Side-chain substitutions in a nanobody directed at a cupin type-2 domain-containing protein

The site on this cupin type-2 domain-containing protein posed a problem of mixed chemistry. Its strands displayed aliphatic and aromatic side chains among charged ones, bordered by polar loops and a short helix, so a binder had to cover nonpolar surface while accommodating the charges beside it. All structures and effects on binding described here were calculated, and none was measured.

Target sequence: METVELHPKGWGYEKWIVNTDEYCGKLLFFEEGKRCSWHYHKLKDETFYLQSGKMLLYYGDSDDLNLAKDRILEPGDKFHIYRGLRHQMVAVEPSELFEFSTQHFEDDSYRVIKGD

Starting nanobody: EVQLVESGGGLVQPGGSLRLSCAASGVTGRPVLMGWFRQAPGKGREFVATHNIINNGGRTNYADSVKGRFTISRDNAGNSVYLQMNSLRAEDTAVYYCLFITFNEDDPESYNVYWGQGTQVTVSS

Modelled complex:
């Protein structure tokens, strides 16, 4: 029986369920009001599925958050995060988000921070 | 003390109109997003409309069930959000909640999230 890795984050935690050279699965838990960085991946192709809660998703093809589109994810919604798509998730309620993706690499997250 | 005060709910006949208002006081941080959600009996809170402030363009989004009938707007100061509801139907009966999200200048890992207490809208034949 293999043990699930738990990775604390400033916004909640990640449970790393599986990461092989063919696929990756994670459960992300966000506390209310918390958000991840505005970032993208060059290698990972992923799809989010919201299991519970409510999340505000910002997304776009440029680094400029002012150009981002937005969408509310509700339980049962899914959203494809293709390679290069900048994105940020914000929990408007405590939220459980599943991530299904290709292999995860620690050096594949490109944080883009736009100041006020 | 943060307060979100909703008003404008009530009983209306199908095809009628209502205008909901939500006034915020004590909210800190620059506005990010304002919105409306609703909760019908036996369901969770569901998305109705949002007005995104972060984009400077004031981008709005609507649930498919309300497009063309509901209009979200806000005051220029960003302390109030409104929902104009036209052509009301029985399925619009719900408690309507306003949502304010603001920047948390002290914690880049979070936004401030504020929910109103709700206002009842009843559409009866």
């Amino acid at each position: 029986m293999e043990t699930v890795e738990l990775h604390p984050k400033g916004w909640g935690y990640e449970k790393w369920i599986v990461n092989t050279d063919e696929y990756c699965g994670k459960l992300l838990f966000f506390e209310e009001g918390k958000r991840c960085s505005w970032h993208y991946h060059k290698l990972k192709d992923e799809t989010f599925y919201l299991q519970s809660g409510k999340m505000l998703l910002y997304y776009g093809d440029s680094d400029d958050l002012n150009l981002a589109k937005d969408r509310i994810l509700e339980p049962g919604d899914k959203f494809h995060i293709y390679r290069g798509l900048r994105h940020q998730m914000v929990a408007v309620e405590p939220s459980e988000l599943f991530e299904f993706s290709t292999q995860h690499f620690e050096d594949d997250s490109y944080r883009v921070i736009k100041g006020d | 003390e943060v307060q979100l005060v909703e008003s404008g709910g009530g009983l209306v006949q199908p095809g009628g109109s209502l205008r909901l208002s939500c006034a915020a006081s004590g909210v800190t941080g620059r506005p990010v997003l304002m919105g409306w959600f609703r909760q019908a009996p036996g369901k969770g809170r569901e998305f109705v409309a949002t007005h995104n402030i972060i984009n400077n363009g004031g981008r709005t989004n609507y649930a498919d069930s309300v497009k063309g009938r509901f209009t979200i707007s806000r005051d220029n100061a960003g302390n109030s959000v409104y929902l104009q509801m036209n052509s009301l139907r029985a399925e619009d009966t719900a408690v309507y909640y306003c949502l304010f999200i603001t920047f948390n200048e002290d914690d880049p890992e979070s936004y401030n999230v504020y929910w109103g207490q709700g206002t009842q809208v009843t559409v009866s034949s």

Residues are numbered sequentially along each chain, without an antibody numbering scheme. Every substitution was made in the nanobody, and each step was compared with the template, the best design up to that point.

Step 1. V32F enlarged a CDR1 valine that only grazed target Tyr58. The variant was predicted to bind far more weakly. No reliable pose emerged, leaving it unclear why this template did not accommodate the ring.

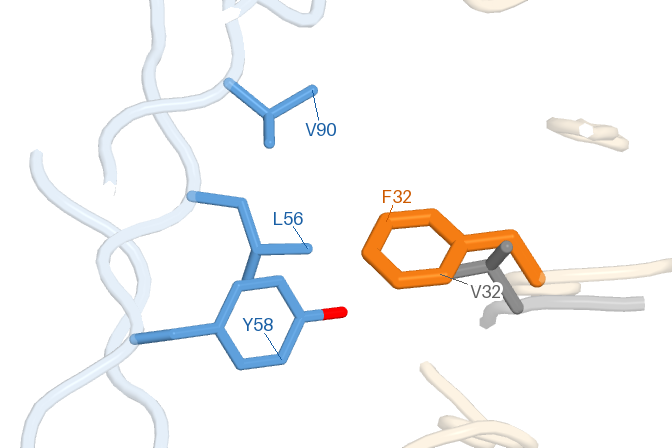
V32F near target Leu56, Tyr58 and Val90, with the old side chain gray, the new one orange and target residues blue. In every panel, a dashed line is a polar contact in that particular model; some don't hold up in repeat predictions, and the text doesn't count them.

Step 2. E109L replaced a CDR3 glutamate whose backbone hydrogen-bonded to that of target Arg35. Predicted affinity was essentially unchanged, and the template was kept. The leucine rested against target Asp116 and the backbone bond was absent, so the new packing may have offset that loss.

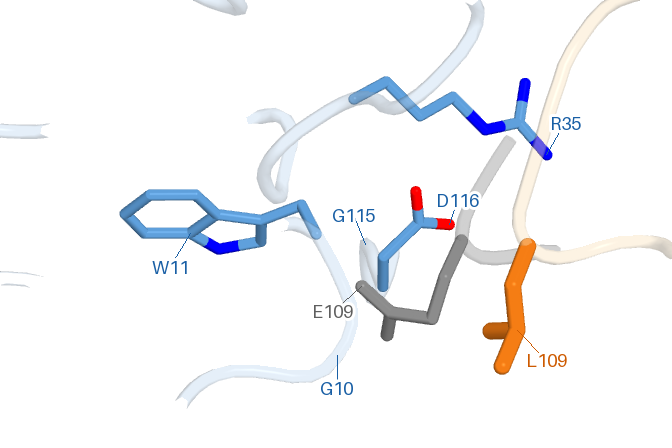
E109L near target Gly10, Trp11, Arg35 and Asp116.

Step 3. N55D/E105R altered two loops. Asn55 in CDR2 had hydrogen-bonded to the backbone of target Asn66 and Ala68, whereas Glu105 in CDR3 had no stable contact. The pair was expected to reduce affinity sharply, and the complex could not be modelled with confidence. Aspartate lacks the amide that lets asparagine donate to backbone carbonyls, a plausible cause, although neither substitution was tested alone.

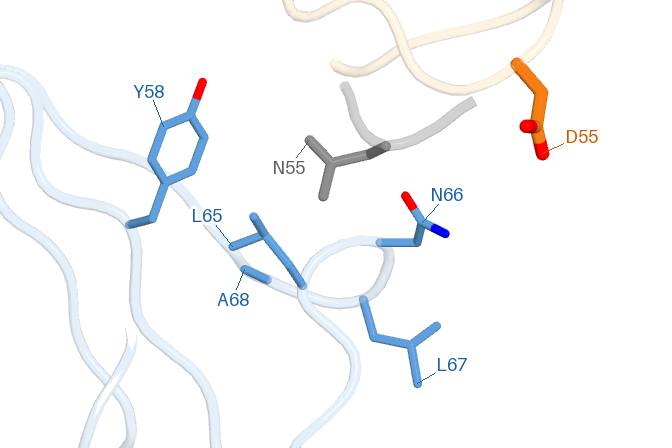
N55D, overlaid on the template's pose, near target Asn66, Leu67 and Ala68.

Step 4. I54V removed one carbon from a CDR2 residue lying against target Tyr58 and Leu65. Predicted affinity was much lower, with no dependable pose. Valine may have been too short to reach this nonpolar patch.

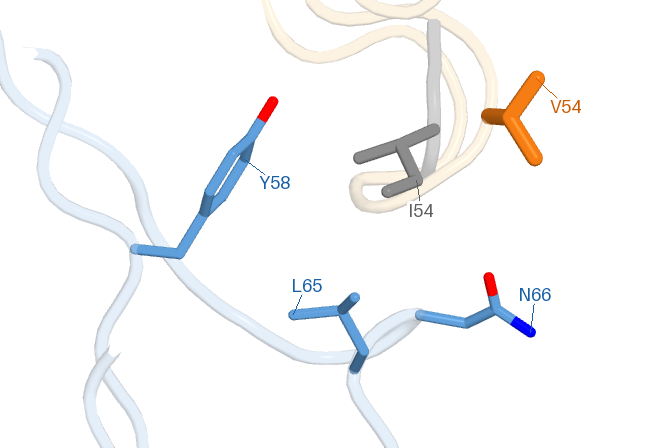
I54V, overlaid on the template's pose, near target Tyr58, Leu65 and Asn66.

Step 5. P108W/E109W placed tryptophans at two CDR3 positions that had hydrogen-bonded to target Arg35 through their backbones. The variant was predicted to bind much more weakly. Its placement was uncertain, but two bulky rings and the loss of proline's rigidity could have distorted the loop.

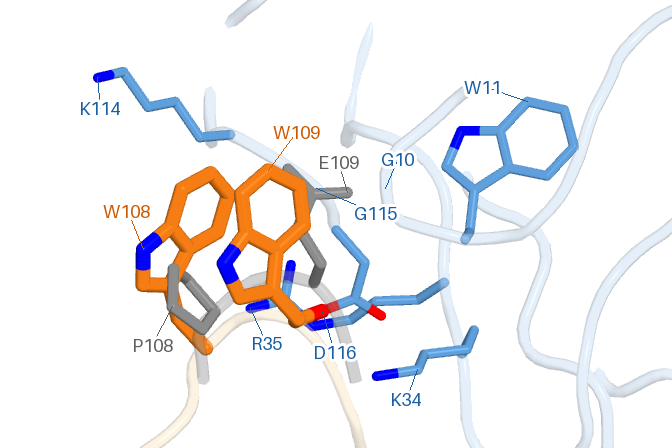
P108W/E109W near target Trp11, Lys34, Arg35 and Asp116.

Step 6. Y111D replaced a CDR3 tyrosine that packed against target Arg35 and Val90, hydrogen-bonded to Gln88 and paired its backbone with Gly33. A large fall in affinity was predicted, and no convincing pose was found. A carboxylate was probably costly to bury against target Val90, even with Arg35 nearby.

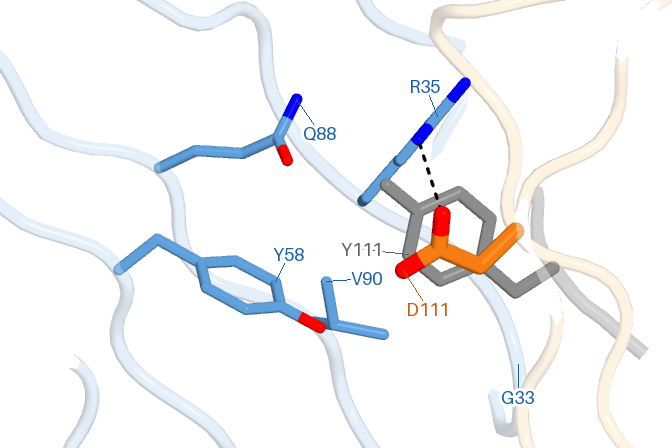
Y111D near target Gly33, Arg35, Gln88 and Val90.

Step 7. N52F/I101F introduced two aromatic rings. Asn52 in CDR2 had contacted target Tyr58 and Asp70, hydrogen-bonding to the latter, while Ile101 in CDR3 had brushed target Leu56 and Val92. The combination was expected to reduce affinity greatly and gave no trustworthy pose. Loss of the bond to Asp70 or crowding by either ring could have been responsible.

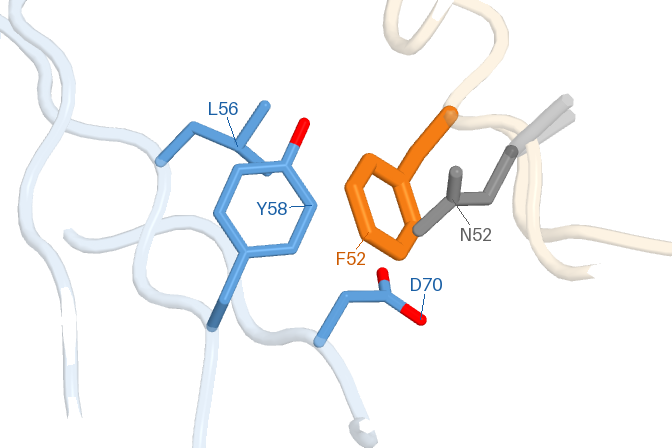
N52F near target Leu56, Tyr58 and Asp70.

Step 8. R30L replaced a CDR1 arginine that formed a salt bridge with target Asp116. Predicted affinity was lower, and the binding mode was unresolved. Leucine offers neither charge nor side-chain hydrogen bonds, which probably mattered at this polar position.

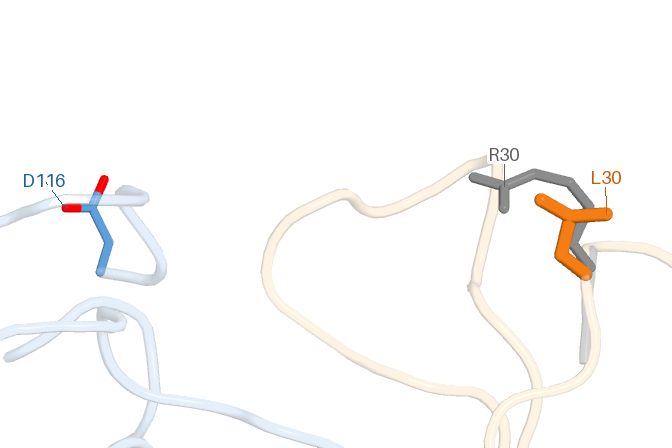
R30L near target Asp116.

Step 9. Y111V returned to the tyrosine that touched target Gly33, Arg35, Gln88 and Val90. The variant was predicted to bind far more tightly and became the template. Val111 kept the backbone pairing with target Gly33 and packed against Gly33, Arg35 and Val90, without bonding to Gln88. Elsewhere, nanobody Phe103 gained contact with target Arg35, and nanobody Arg59 and Ser110 hydrogen-bonded to the target's Ala68 backbone and Lys34, respectively. Unlike aspartate, valine preserved nonpolar packing, and its compactness may have let CDR3 settle better than tyrosine had.

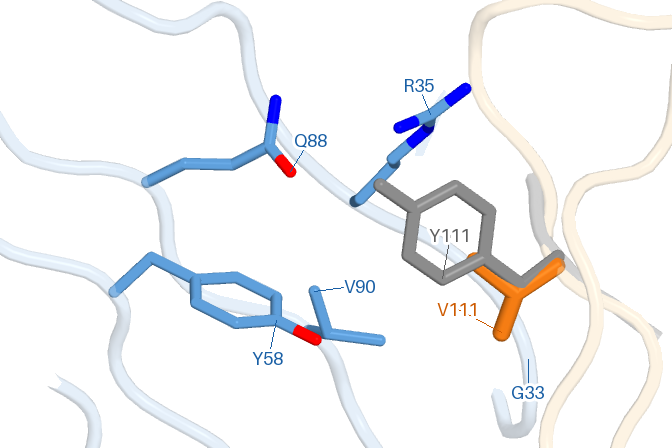
Y111V near target Gly33, Arg35, Gln88 and Val90.

Step 10. I54L/G57I changed two CDR2 residues: Ile54, which lay against target Tyr58 and Leu65, and Gly57, which had no persistent contact. Predicted affinity was higher, and both substitutions were carried forward. Leu54 packed against target Tyr58 and Asn66, and Ile57 lightly touched target Leu67. Nanobody Asn55 and Arg59 gained backbone partners in target Asn66 and Leu67, although nanobody Leu99 left target Val92. Leucine retained the size that valine lacked, and the loop may have fitted the helix better, but the two contributions could not be separated.

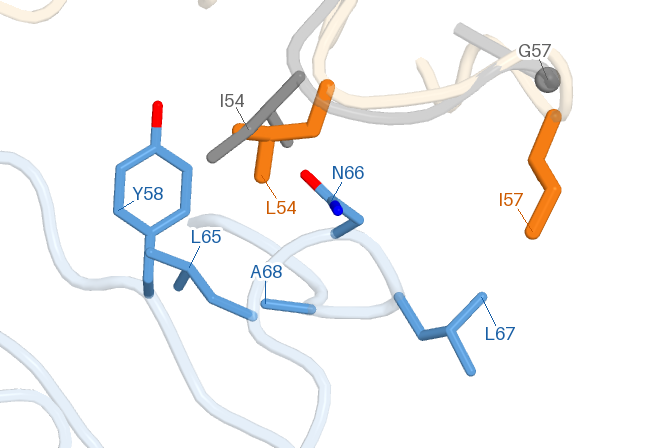
I54L/G57I near target Tyr58, Leu65, Asn66 and Leu67.

Step 11. N55T/S110G replaced Asn55, which touched target Asn66 and hydrogen-bonded to its backbone, and Ser110, which hydrogen-bonded to target Lys34. The variant was predicted to bind far more weakly. Thr55 still touched Asn66 and Gly110 skimmed target Gly33 and Arg35, but both bonds were gone, as was one from nanobody Arg30 to target Asn66. These polar losses probably outweighed some added packing elsewhere.

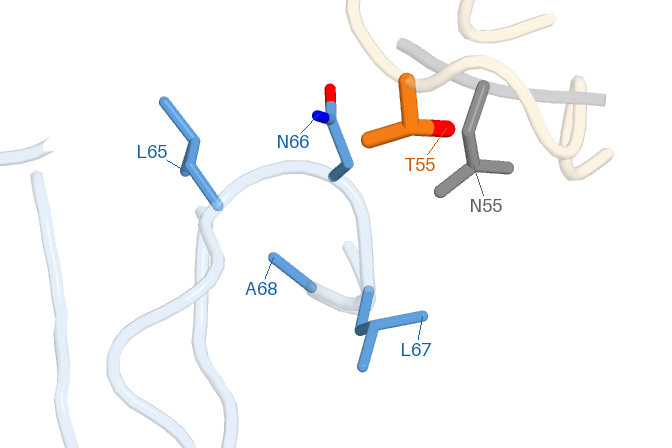
N55T near target Leu65, Asn66, Leu67 and Ala68.

Step 12. V113I lengthened a CDR3 residue that by then rested on target Val92. It was expected to enhance affinity and joined the template. Ile113 reached target Gly33 as well as Val92. The extra carbon presumably improved packing enough to compensate for nanobody Arg59 losing its bonds to the backbone of target Leu67 and Ala68.

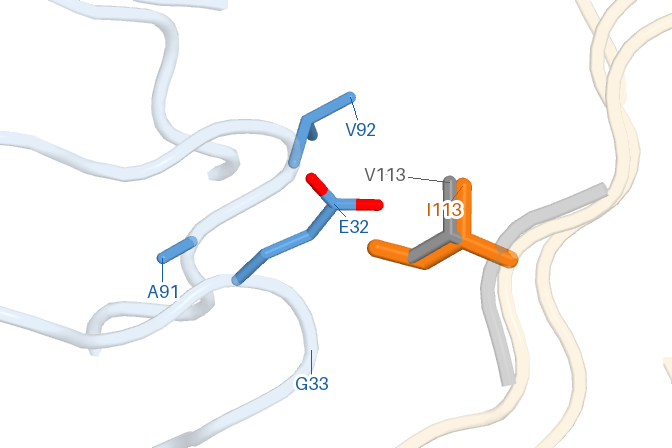
V113I near target Glu32, Gly33, Ala91 and Val92.

Step 13. V32F/S110R enlarged two marginal contacts, Val32 beside target Tyr58 and Ser110, now only skirting target Gly33, Lys34 and Arg35. Predicted affinity was about the same, so the template stood. Phe32 packed against Tyr58, while Arg110 hydrogen-bonded to the backbone of target Glu32 but lay against the like-charged Lys34. Gains and penalties may have cancelled.

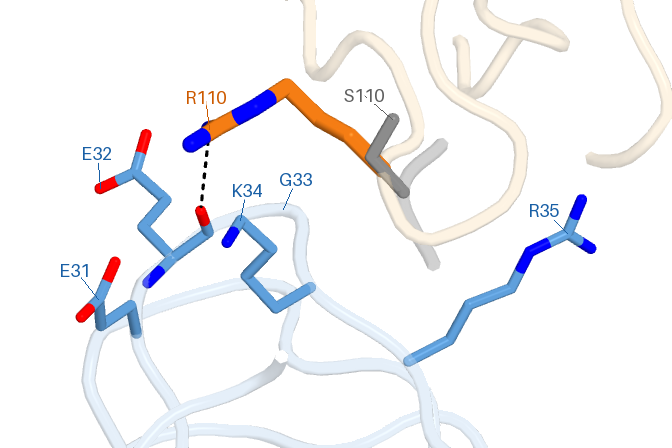
S110R, from the double variant, near target Glu32, Gly33, Lys34 and Arg35.

Step 14. S110R alone replaced the same serine at the edge of target Gly33, Lys34 and Arg35. This variant was predicted to bind more weakly. Arg110 again bonded to the target's Glu32 backbone and approached Lys34, so repulsion was a likely cost, and nanobody Leu54 and Phe103 lost contact with target Asn66 and Tyr58, respectively. Phe32 thus appeared to have compensated in step 13. Given step 1, its effect evidently depended on the surrounding sequence.

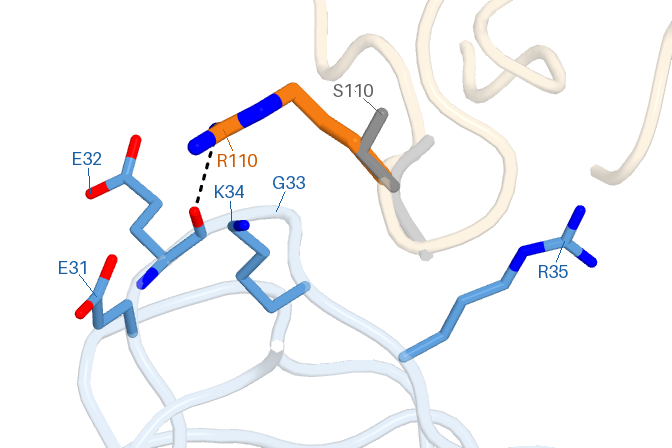
S110R near target Glu32, Gly33, Lys34 and Arg35.

Step 15. F103Y/P108K changed two CDR3 residues. Phe103 had packed against target Arg35, Tyr58 and Leu65, and the Pro108 backbone had hydrogen-bonded to Arg35. Predicted affinity was lower. Tyr103 gained a hydrogen bond to target Gln88 but lost Tyr58, while Lys108 kept the backbone bond. Reduced aromatic packing, a looser loop or added positive charge near target Arg35 could each have contributed.

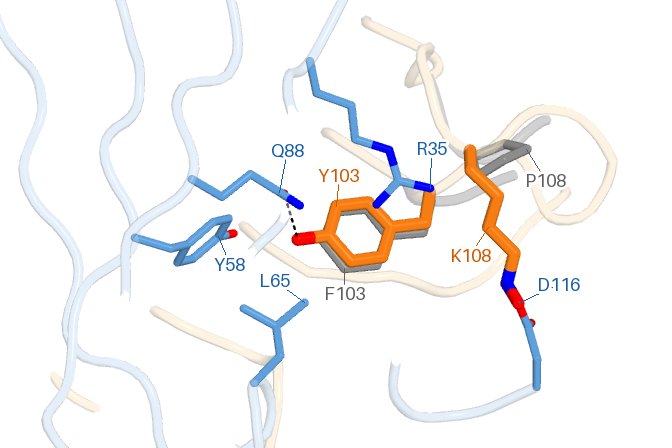
F103Y/P108K near target Arg35, Tyr58, Leu65 and Gln88.

The best design was that of step 12, carrying I54L/G57I/Y111V/V113I. It had a confidently modelled interface and was predicted to bind far more tightly than the starting nanobody.

Final nanobody: EVQLVESGGGLVQPGGSLRLSCAASGVTGRPVLMGWFRQAPGKGREFVATHNILNNIGRTNYADSVKGRFTISRDNAGNSVYLQMNSLRAEDTAVYYCLFITFNEDDPESVNIYWGQGTQVTVSS

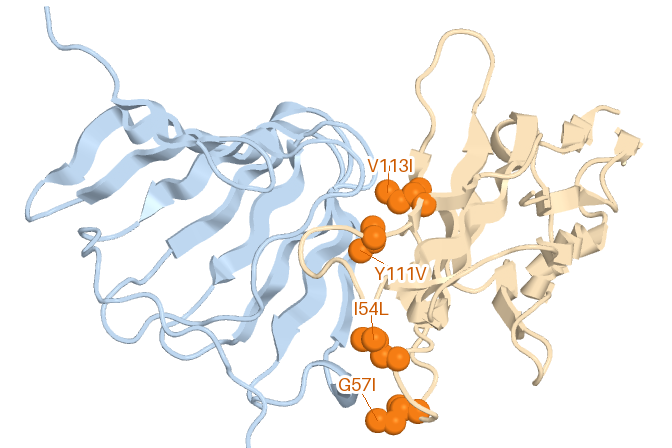
The final complex, with the target pale blue, the nanobody pale orange and side chains differing from the start as orange spheres.

Overall, the predictions favored aliphatic side chains of well-matched size: Val111 against target Gly33, Arg35 and Val90, Ile113 against target Gly33 and Val92, and leucine or isoleucine at position 54 against target Tyr58. Nanobody Phe103 bridged target Arg35, Tyr58 and Leu65, and the untested framework residues Phe37, Phe47 and Trp115 covered target Ile72 and Val92. Around this packing, the favored designs kept hydrogen bonds from nanobody Arg30 and Asn55 to target Asn66, from nanobody Asn52 and Asn61 to target Asp70, and from the CDR3 backbone to target Gly33 and Arg35. The predictions argued against aspartate at nanobody position 111, valine at 54, leucine at 30 and arginine at 110, beside target Lys34. Less directly, since the evidence came from paired substitutions, they also disfavored replacing nanobody Asn52, Asn55 or Pro108.